# Shaping a nanobody against a GNAT family protein

One glutamate stands out at this site: it lies in a strand, where its backbone can pair with a binder's loop. Nearby runs a helix carrying both nonpolar and charged side chains. The target is a GNAT family protein from Actinomycetes, possibly a single domain, and the binder is a 121-residue nanobody.

Target sequence: MTSARGGGLATRAVRTVADHAFREGLFRLELGHRVNNPASCGVATRAGFLPEGIERQKLAYGADRFDVELHARLATDPVPDGDLLLPIR

Starting nanobody: QVQLVETGGGLVQPGGSLRLSCAASGFTFSDSLMGWARQVPGKGLEWVSYILSEDELDYQDSVKGRFTISRDNAKSTVYLQMNSLKPEDTAVYYCATIQDFEMSGGIRISWGQGTQVTVSS

A model of the two together, with the target as the first chain:
């Protein structure tokens, strides 16, 4: 029931990369997205990446610069369930 | 210097087939997640499929059973076989890779130029 709410393909792709990186011994992973991109924020959150703040004017597209919301996930964080609803467990 | 070059797009009738190819260079292909996303008019950009290995791949629900992703690590190429095409599959299809930054811990998505797929009578 719950995998469809935010368990879309993008979330699964990010989780797959994160799981692989942790298996290779990385401790901390970072994922950033533009502040005006709530879909990307949802993907990061459902993949278990917690918000850590705003990186001011980090991205450039032509003459425009955009703030980035930074998310991070640690090897010691709870593993997201296939449910993705909450880290209740 | 990641480079992703898509080929194989075109015009096809409903029910037809196309095979997209993406030649990759400038990174360690065999360790990277590869995928396809599409820009569908009115829906924005959406992922279609990804593959890390033959045992770690998945598809958007709307294309399961019709599209097949595969990769050839020796040729640094990822493929998308698209069968039973529908008008709603009309989009610009982009090859993509999701990489972790070596020891930086950052996740980066790199994109190709895109190839147009048009499904129309």

Every structure and every change in binding described here is computed, and none has been checked by measurement. Numbering is sequential along each chain, with no antibody scheme.

At the start, the binder's CDR1, CDR2 and framework Trp47 cover the target helix, while CDR3 reaches across to make backbone hydrogen bonds with that glutamate, Glu30. Each round swaps binder residues in the running best and is compared with it.

## Round 1: Leu33 to Phe

Swapping Leu33 to Phe in CDR1 is predicted to impair binding. The leucine rests on the target's Ala13, Thr16 and Val17, and the variant has no reliable pose. A rigid ring may be too bulky for this close approach to the helix.

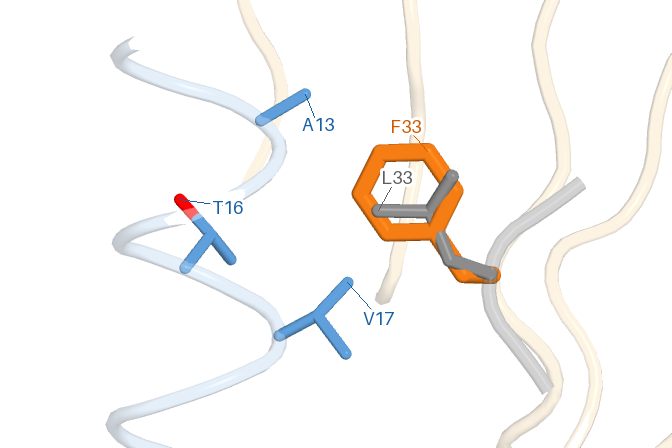
Leu33 to Phe, with the old side chain gray, the new one orange, and target Ala13, Thr16 and Val17 blue. Only one of the repeated predictions is pictured each time, with dashes for its possible hydrogen bonds; the discussion ignores those that don't recur across predictions.

## Round 2: Glu56 to Gly

With Glu56 to Gly in CDR2, predicted affinity falls. The glutamate forms a salt bridge with the target's Arg23, while the variant cannot be placed with confidence. Glycine removes the whole side chain and loosens the backbone, so the lost charge need not be the cause.

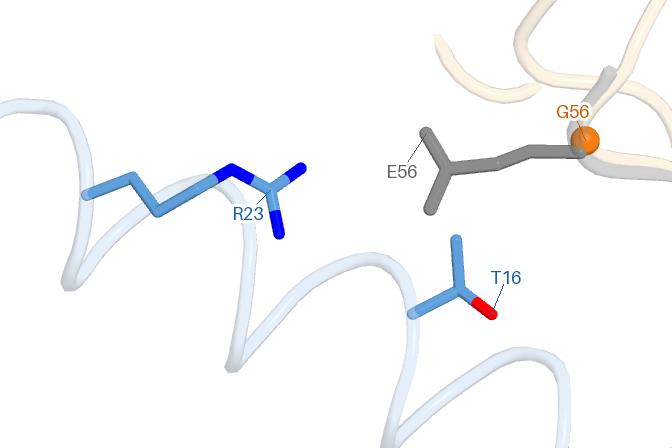
Glu56 to Gly, overlaid on the earlier pose, near target Thr16 and Arg23.

## Round 3: Leu33 to Met

Leu33 to Met comes out behind in the prediction. Methionine is nonpolar and flexible, yet the pose is again uncertain. Taken with round 1, this suggests that the target's Ala13, Thr16 and Val17 suit leucine's compact, branched shape.

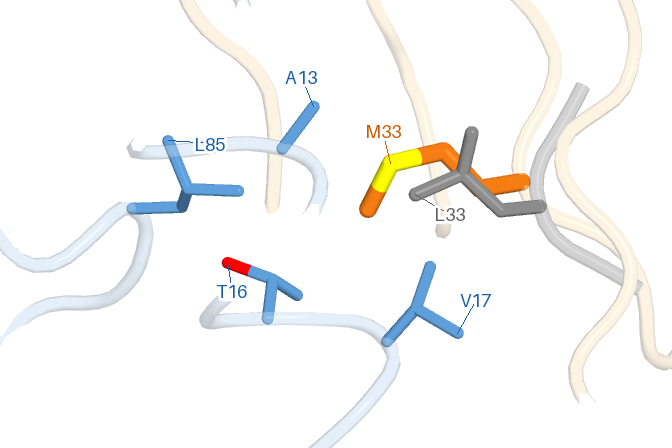
Leu33 to Met beside target Ala13, Thr16, Val17 and Leu85.

## Round 4: Glu102 to Lys

Predicted affinity rises with Glu102 to Lys in CDR3. The glutamate has no steady contact, whereas the lysine forms a salt bridge with the target's Glu24. Reversing the charge plausibly gives this acidic spot a partner, and Lys102 joins the running best.

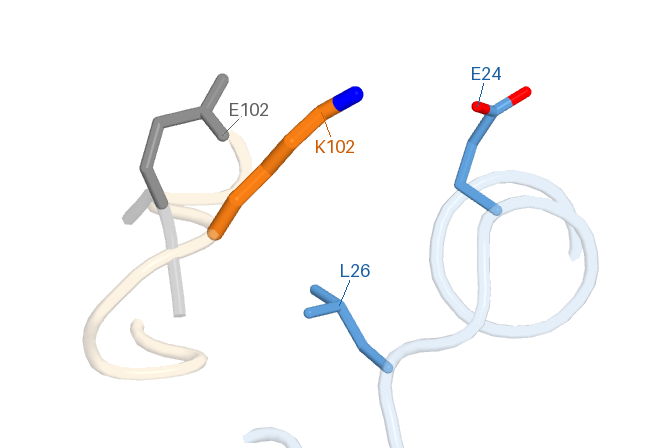
Glu102 to Lys near target Glu24 and Leu26.

## Round 5: Leu52 to Thr, Asp100 to Val, Ile107 to Lys

Together, Leu52 to Thr in CDR2 and Asp100 to Val and Ile107 to Lys in CDR3 are predicted to be severely damaging. Beforehand, Leu52 touches the target's Thr16 and His20, Asp100 meets its Ala21, and Ile107 nestles against its Leu29, Leu31 and Phe49. Afterward, no dependable pose emerges. A charge in that last, oily patch could be costly, but the three effects cannot be separated.

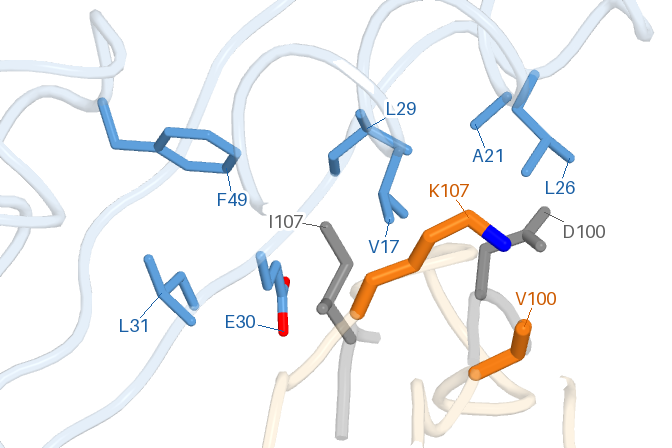
Ile107 to Lys and Asp100 to Val among target Ala21, Leu29, Glu30, Leu31 and Phe49.

## Round 6: Asp58 to Met

Asp58 to Met in CDR2 scores far below the running best in the prediction. The aspartate lies against the target's Leu9 and pairs with its Arg12. Methionine could supply packing but no counter-charge, which may explain why the model finds no convincing placement.

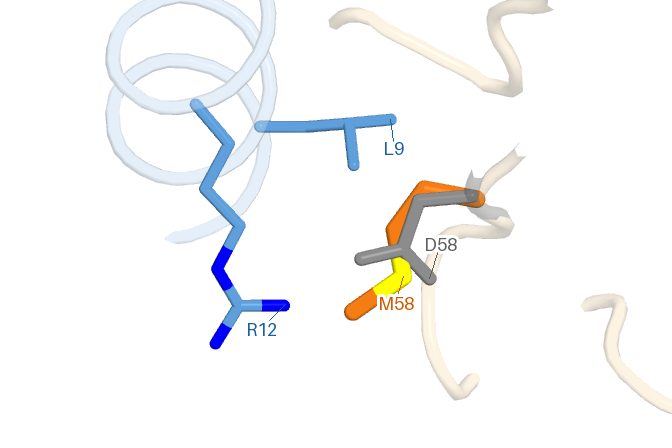
Asp58 to Met beside target Leu9 and Arg12.

## Round 7: Ile98 to Arg

Predicted affinity falls sharply with Ile98 to Arg in CDR3. The isoleucine sits on the target's Ala13 and Val17, and the variant's pose is unresolved. These nonpolar neighbors probably offer nothing to repay burying a long, charged side chain.

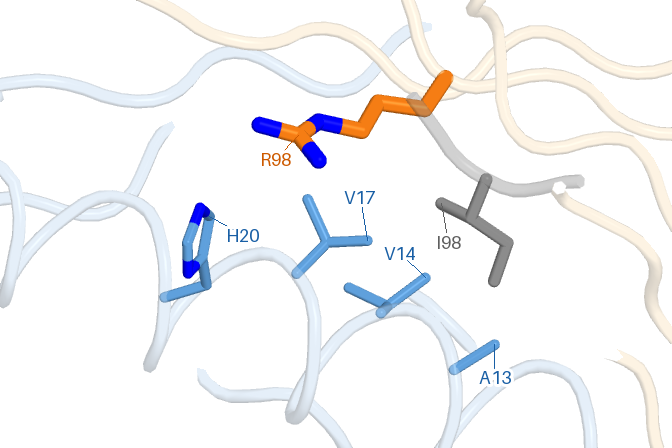
Ile98 to Arg near target Ala13, Val14, Val17 and His20.

## Round 8: Leu52 to Asn

Leu52 to Asn is predicted to impair binding greatly. Leucine spans the target's Thr16 and His20, whereas the asparagine variant has no trustworthy pose. Although both partners have polar groups, their methyl group and ring apparently favor a nonpolar neighbor.

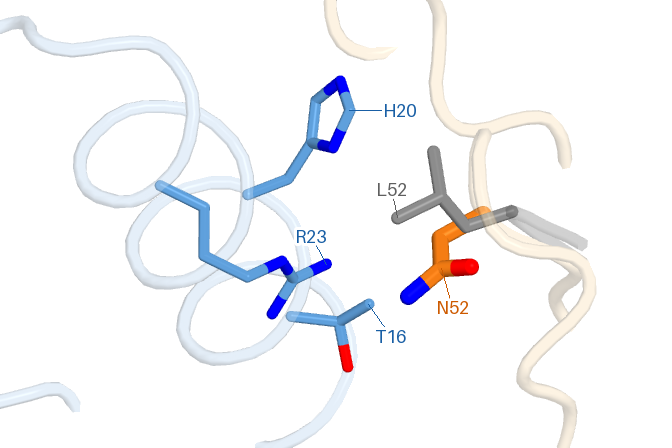
Leu52 to Asn, overlaid on the earlier pose, near target Thr16, His20 and Arg23.

## Round 9: Asp58 to Thr

Asp58 to Thr comes out far behind in the prediction, and its placement is uncertain. Threonine is small and polar but cannot form a salt bridge with the target's Arg12. Two very different neutral replacements now share an outcome, pointing to the negative charge as the feature that matters.

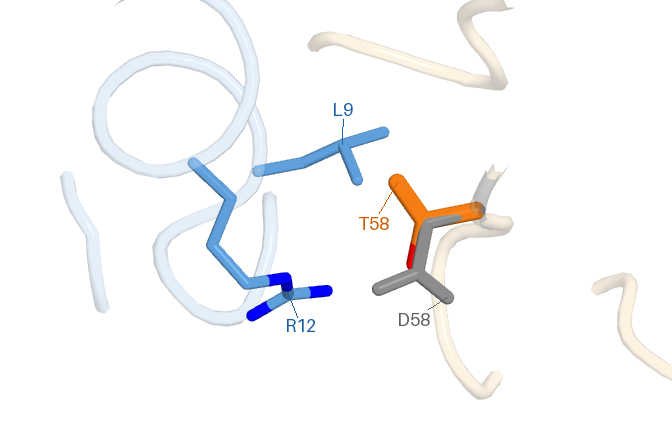
Asp58 to Thr, overlaid on the earlier pose, beside target Leu9 and Arg12.

## Round 10: Tyr59 to Ala

Swapping Tyr59 to Ala in CDR2 is predicted to be damaging. The tyrosine only grazes the target's Leu9 and Arg12, yet the variant lacks a reliable pose. The contacts do not explain this; the ring may support the nanobody's own structure.

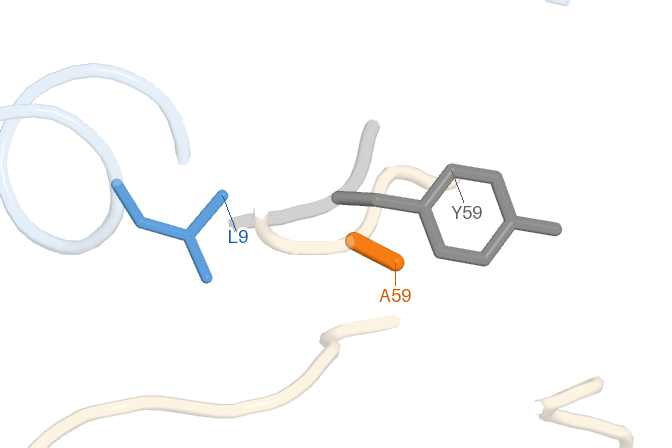
Tyr59 to Ala near target Leu9.

## Round 11: Ile98 to Met, Lys102 to Val, Gly105 to Val

Predicted affinity falls when CDR3 takes Ile98 to Met, Lys102 to Val and Gly105 to Val. The original residues respectively cover the target's Ala13 and Val17, pair with its Glu24, and hydrogen-bond to its Glu30 backbone. The variant yields no clear pose. Valine cannot keep the salt bridge at 102 and may strain the backbone at 105, but no single swap can be blamed.

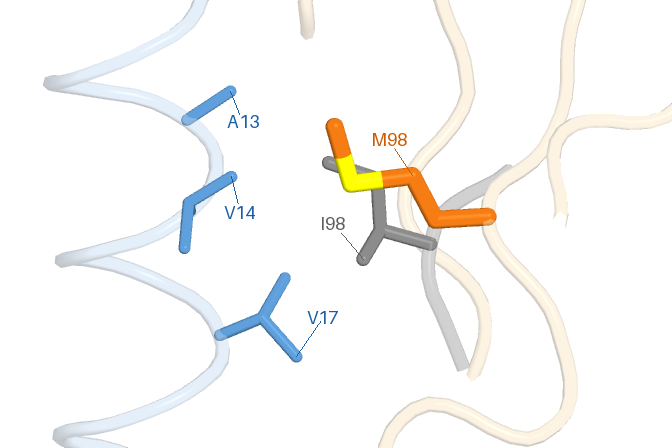
Ile98 to Met beside target Ala13, Val14 and Val17.

## Round 12: Gly106 to Arg

Gly106 to Arg in CDR3 is predicted to improve binding greatly. Glycine hardly reaches the target's Glu30, while arginine forms a salt bridge with it, apparently outweighing the like charge of the target's nearby Lys58.

Other contacts adjust too. The binder's Phe101 gains the target's Val17, His20 and Ala21, while binder Leu33, Ile98 and Asp100 lose target Thr16, Ala13 and Ala21, respectively. Arg106 is carried forward.

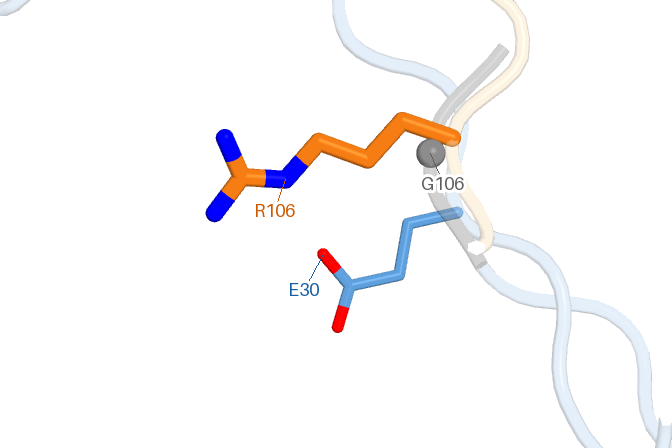
Gly106 to Arg beside target Glu30.

## Round 13: Asp55 to Glu

Asp55 to Glu in CDR2 is predicted to be tolerated, with essentially no change. Neither side chain holds a steady contact with the target, so the extra length likely has little to act on. The running best keeps Asp55.

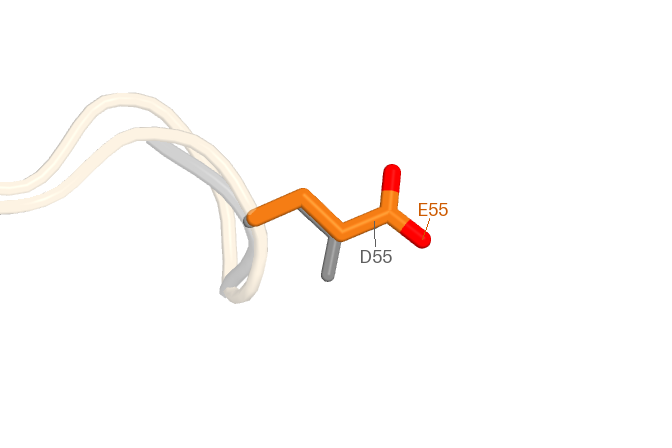
Asp55 to Glu, with no target residue close enough to draw.

## Round 14: Asp55 to Glu, Glu56 to Pro, Ile107 to Leu

The combination of Asp55 to Glu, Glu56 to Pro and Ile107 to Leu scores below the running best in the prediction. Binder position 55 still makes no steady contact. Pro56 keeps the target's Thr16 but loses the bridge to its Arg23. Leu107 retains the target's Val17, Phe49 and Glu30 backbone bond, giving up Val14 and Leu31.

The pose shifts, and the binder's Ile98 picks up target Ala13 and Val14. Proline may distort CDR2, though this round does not isolate it.

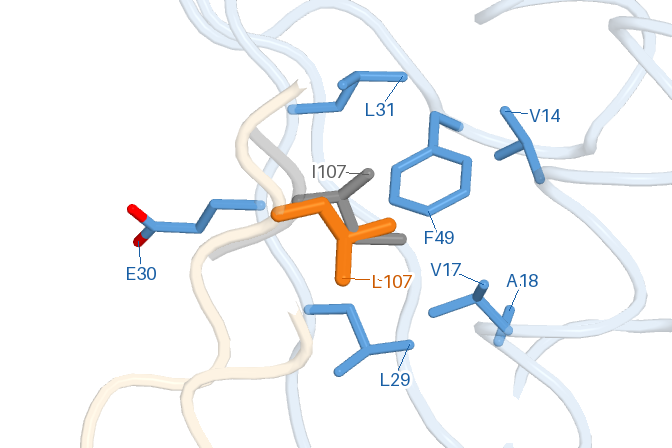
Ile107 to Leu among target Val14, Val17, Glu30, Leu31 and Phe49.

## Round 15: Glu54 to Gly, Asp100 to Leu, Ile107 to Leu

Glu54 to Gly in CDR2, with Asp100 to Leu and Ile107 to Leu in CDR3, is predicted to be advantageous. Binder position 54 has no steady contact either way. Where Asp100 also has none, Leu100 settles on the target's Ala21 and Leu26. Leu107 keeps only target Val17 and the Glu30 backbone bond.

Meanwhile, binder Leu33 regains target Thr16, binder Ile98 gains Ala13 and Val14, and binder Phe101 loses its helix contacts. The new nonpolar packing at 100 is a plausible contributor, but credit belongs to the set. All three swaps enter the running best.

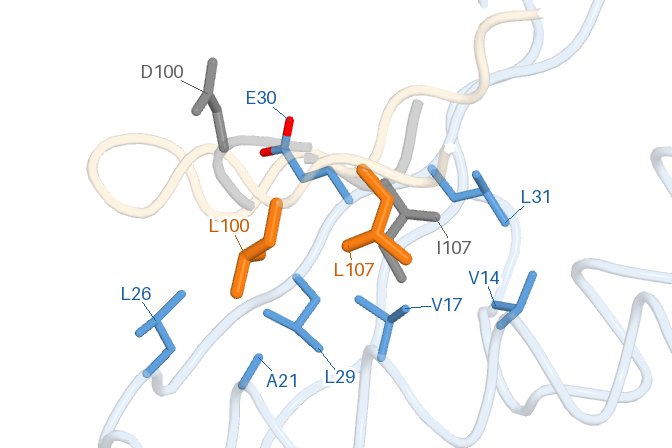
Ile107 to Leu and Asp100 to Leu near target Val17, Ala21, Leu26 and Glu30.

## Round 16: Tyr50 to Gly

With Tyr50 to Gly in CDR2, predicted affinity falls steeply. Tyrosine covers the target's Leu9, Arg12, Ala13 and Thr16 and hydrogen-bonds to Thr16; glycine merely brushes its Leu85. The nanobody shifts, its Trp47, Leu52 and Asp58 each losing a contact while its Leu45 and Tyr94 meet the target's Arg5. The ring appears to anchor the binder on the helix.

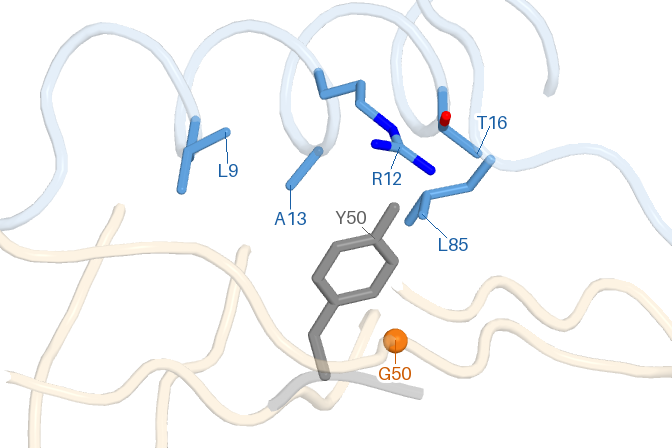
Tyr50 to Gly with target Leu9, Arg12, Ala13, Thr16 and Leu85.

## Round 17: Glu56 to Met

Glu56 to Met comes out about level in the prediction. The salt bridge with the target's Arg23 gives way to packing on its Thr16, and the binder's Lys102 loses touch with target Leu26. That bridge thus seems replaceable here, perhaps because methionine, unlike glycine or proline, preserves a long side chain and an ordinary backbone. The running best keeps Glu56.

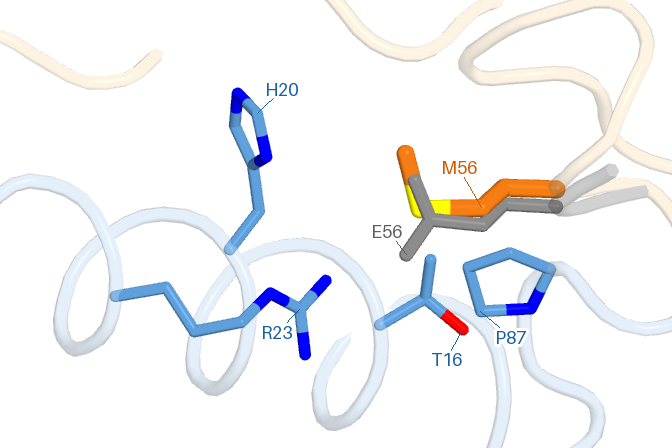
Glu56 to Met near target Thr16, His20 and Arg23.

## What the target asks of a binder

The overall best is the round 15 design, carrying Glu54 to Gly, Asp100 to Leu, Glu102 to Lys, Gly106 to Arg and Ile107 to Leu. Its modelled interface is confident, and its predicted binding is far better than the start's.

Final nanobody: QVQLVETGGGLVQPGGSLRLSCAASGFTFSDSLMGWARQVPGKGLEWVSYILSGDELDYQDSVKGRFTISRDNAKSTVYLQMNSLKPEDTAVYYCATIQLFKMSGRLRISWGQGTQVTVSS

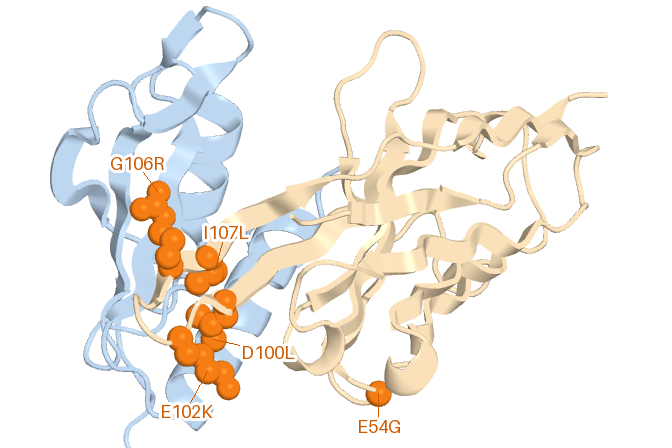
The final complex, with the target pale blue, the binder pale orange, and side chains that differ from the start as orange spheres.

Along the target helix, from Leu9 to His20, the predictions favor well-fitted, largely nonpolar binder residues: Leu33, Tyr50, Leu52 and Ile98, alongside the untested Trp47. Leu100 and Leu107 extend this surface, though their support comes only from a combined swap.

Around that core, they favor complementary charges: binder Asp58 for target Arg12, Lys102 for target Glu24, and Arg106 for target Glu30 and, in the final model, Glu55. Binder positions 105 and 107 hold backbone bonds to target Glu30, while position 56 accepts glutamate or methionine.

The predictions argue against Phe or Met at binder position 33, a polar residue at 52, a positive charge at 98, a neutral residue at 58, and stripping the side chain from 50, 56 or 59.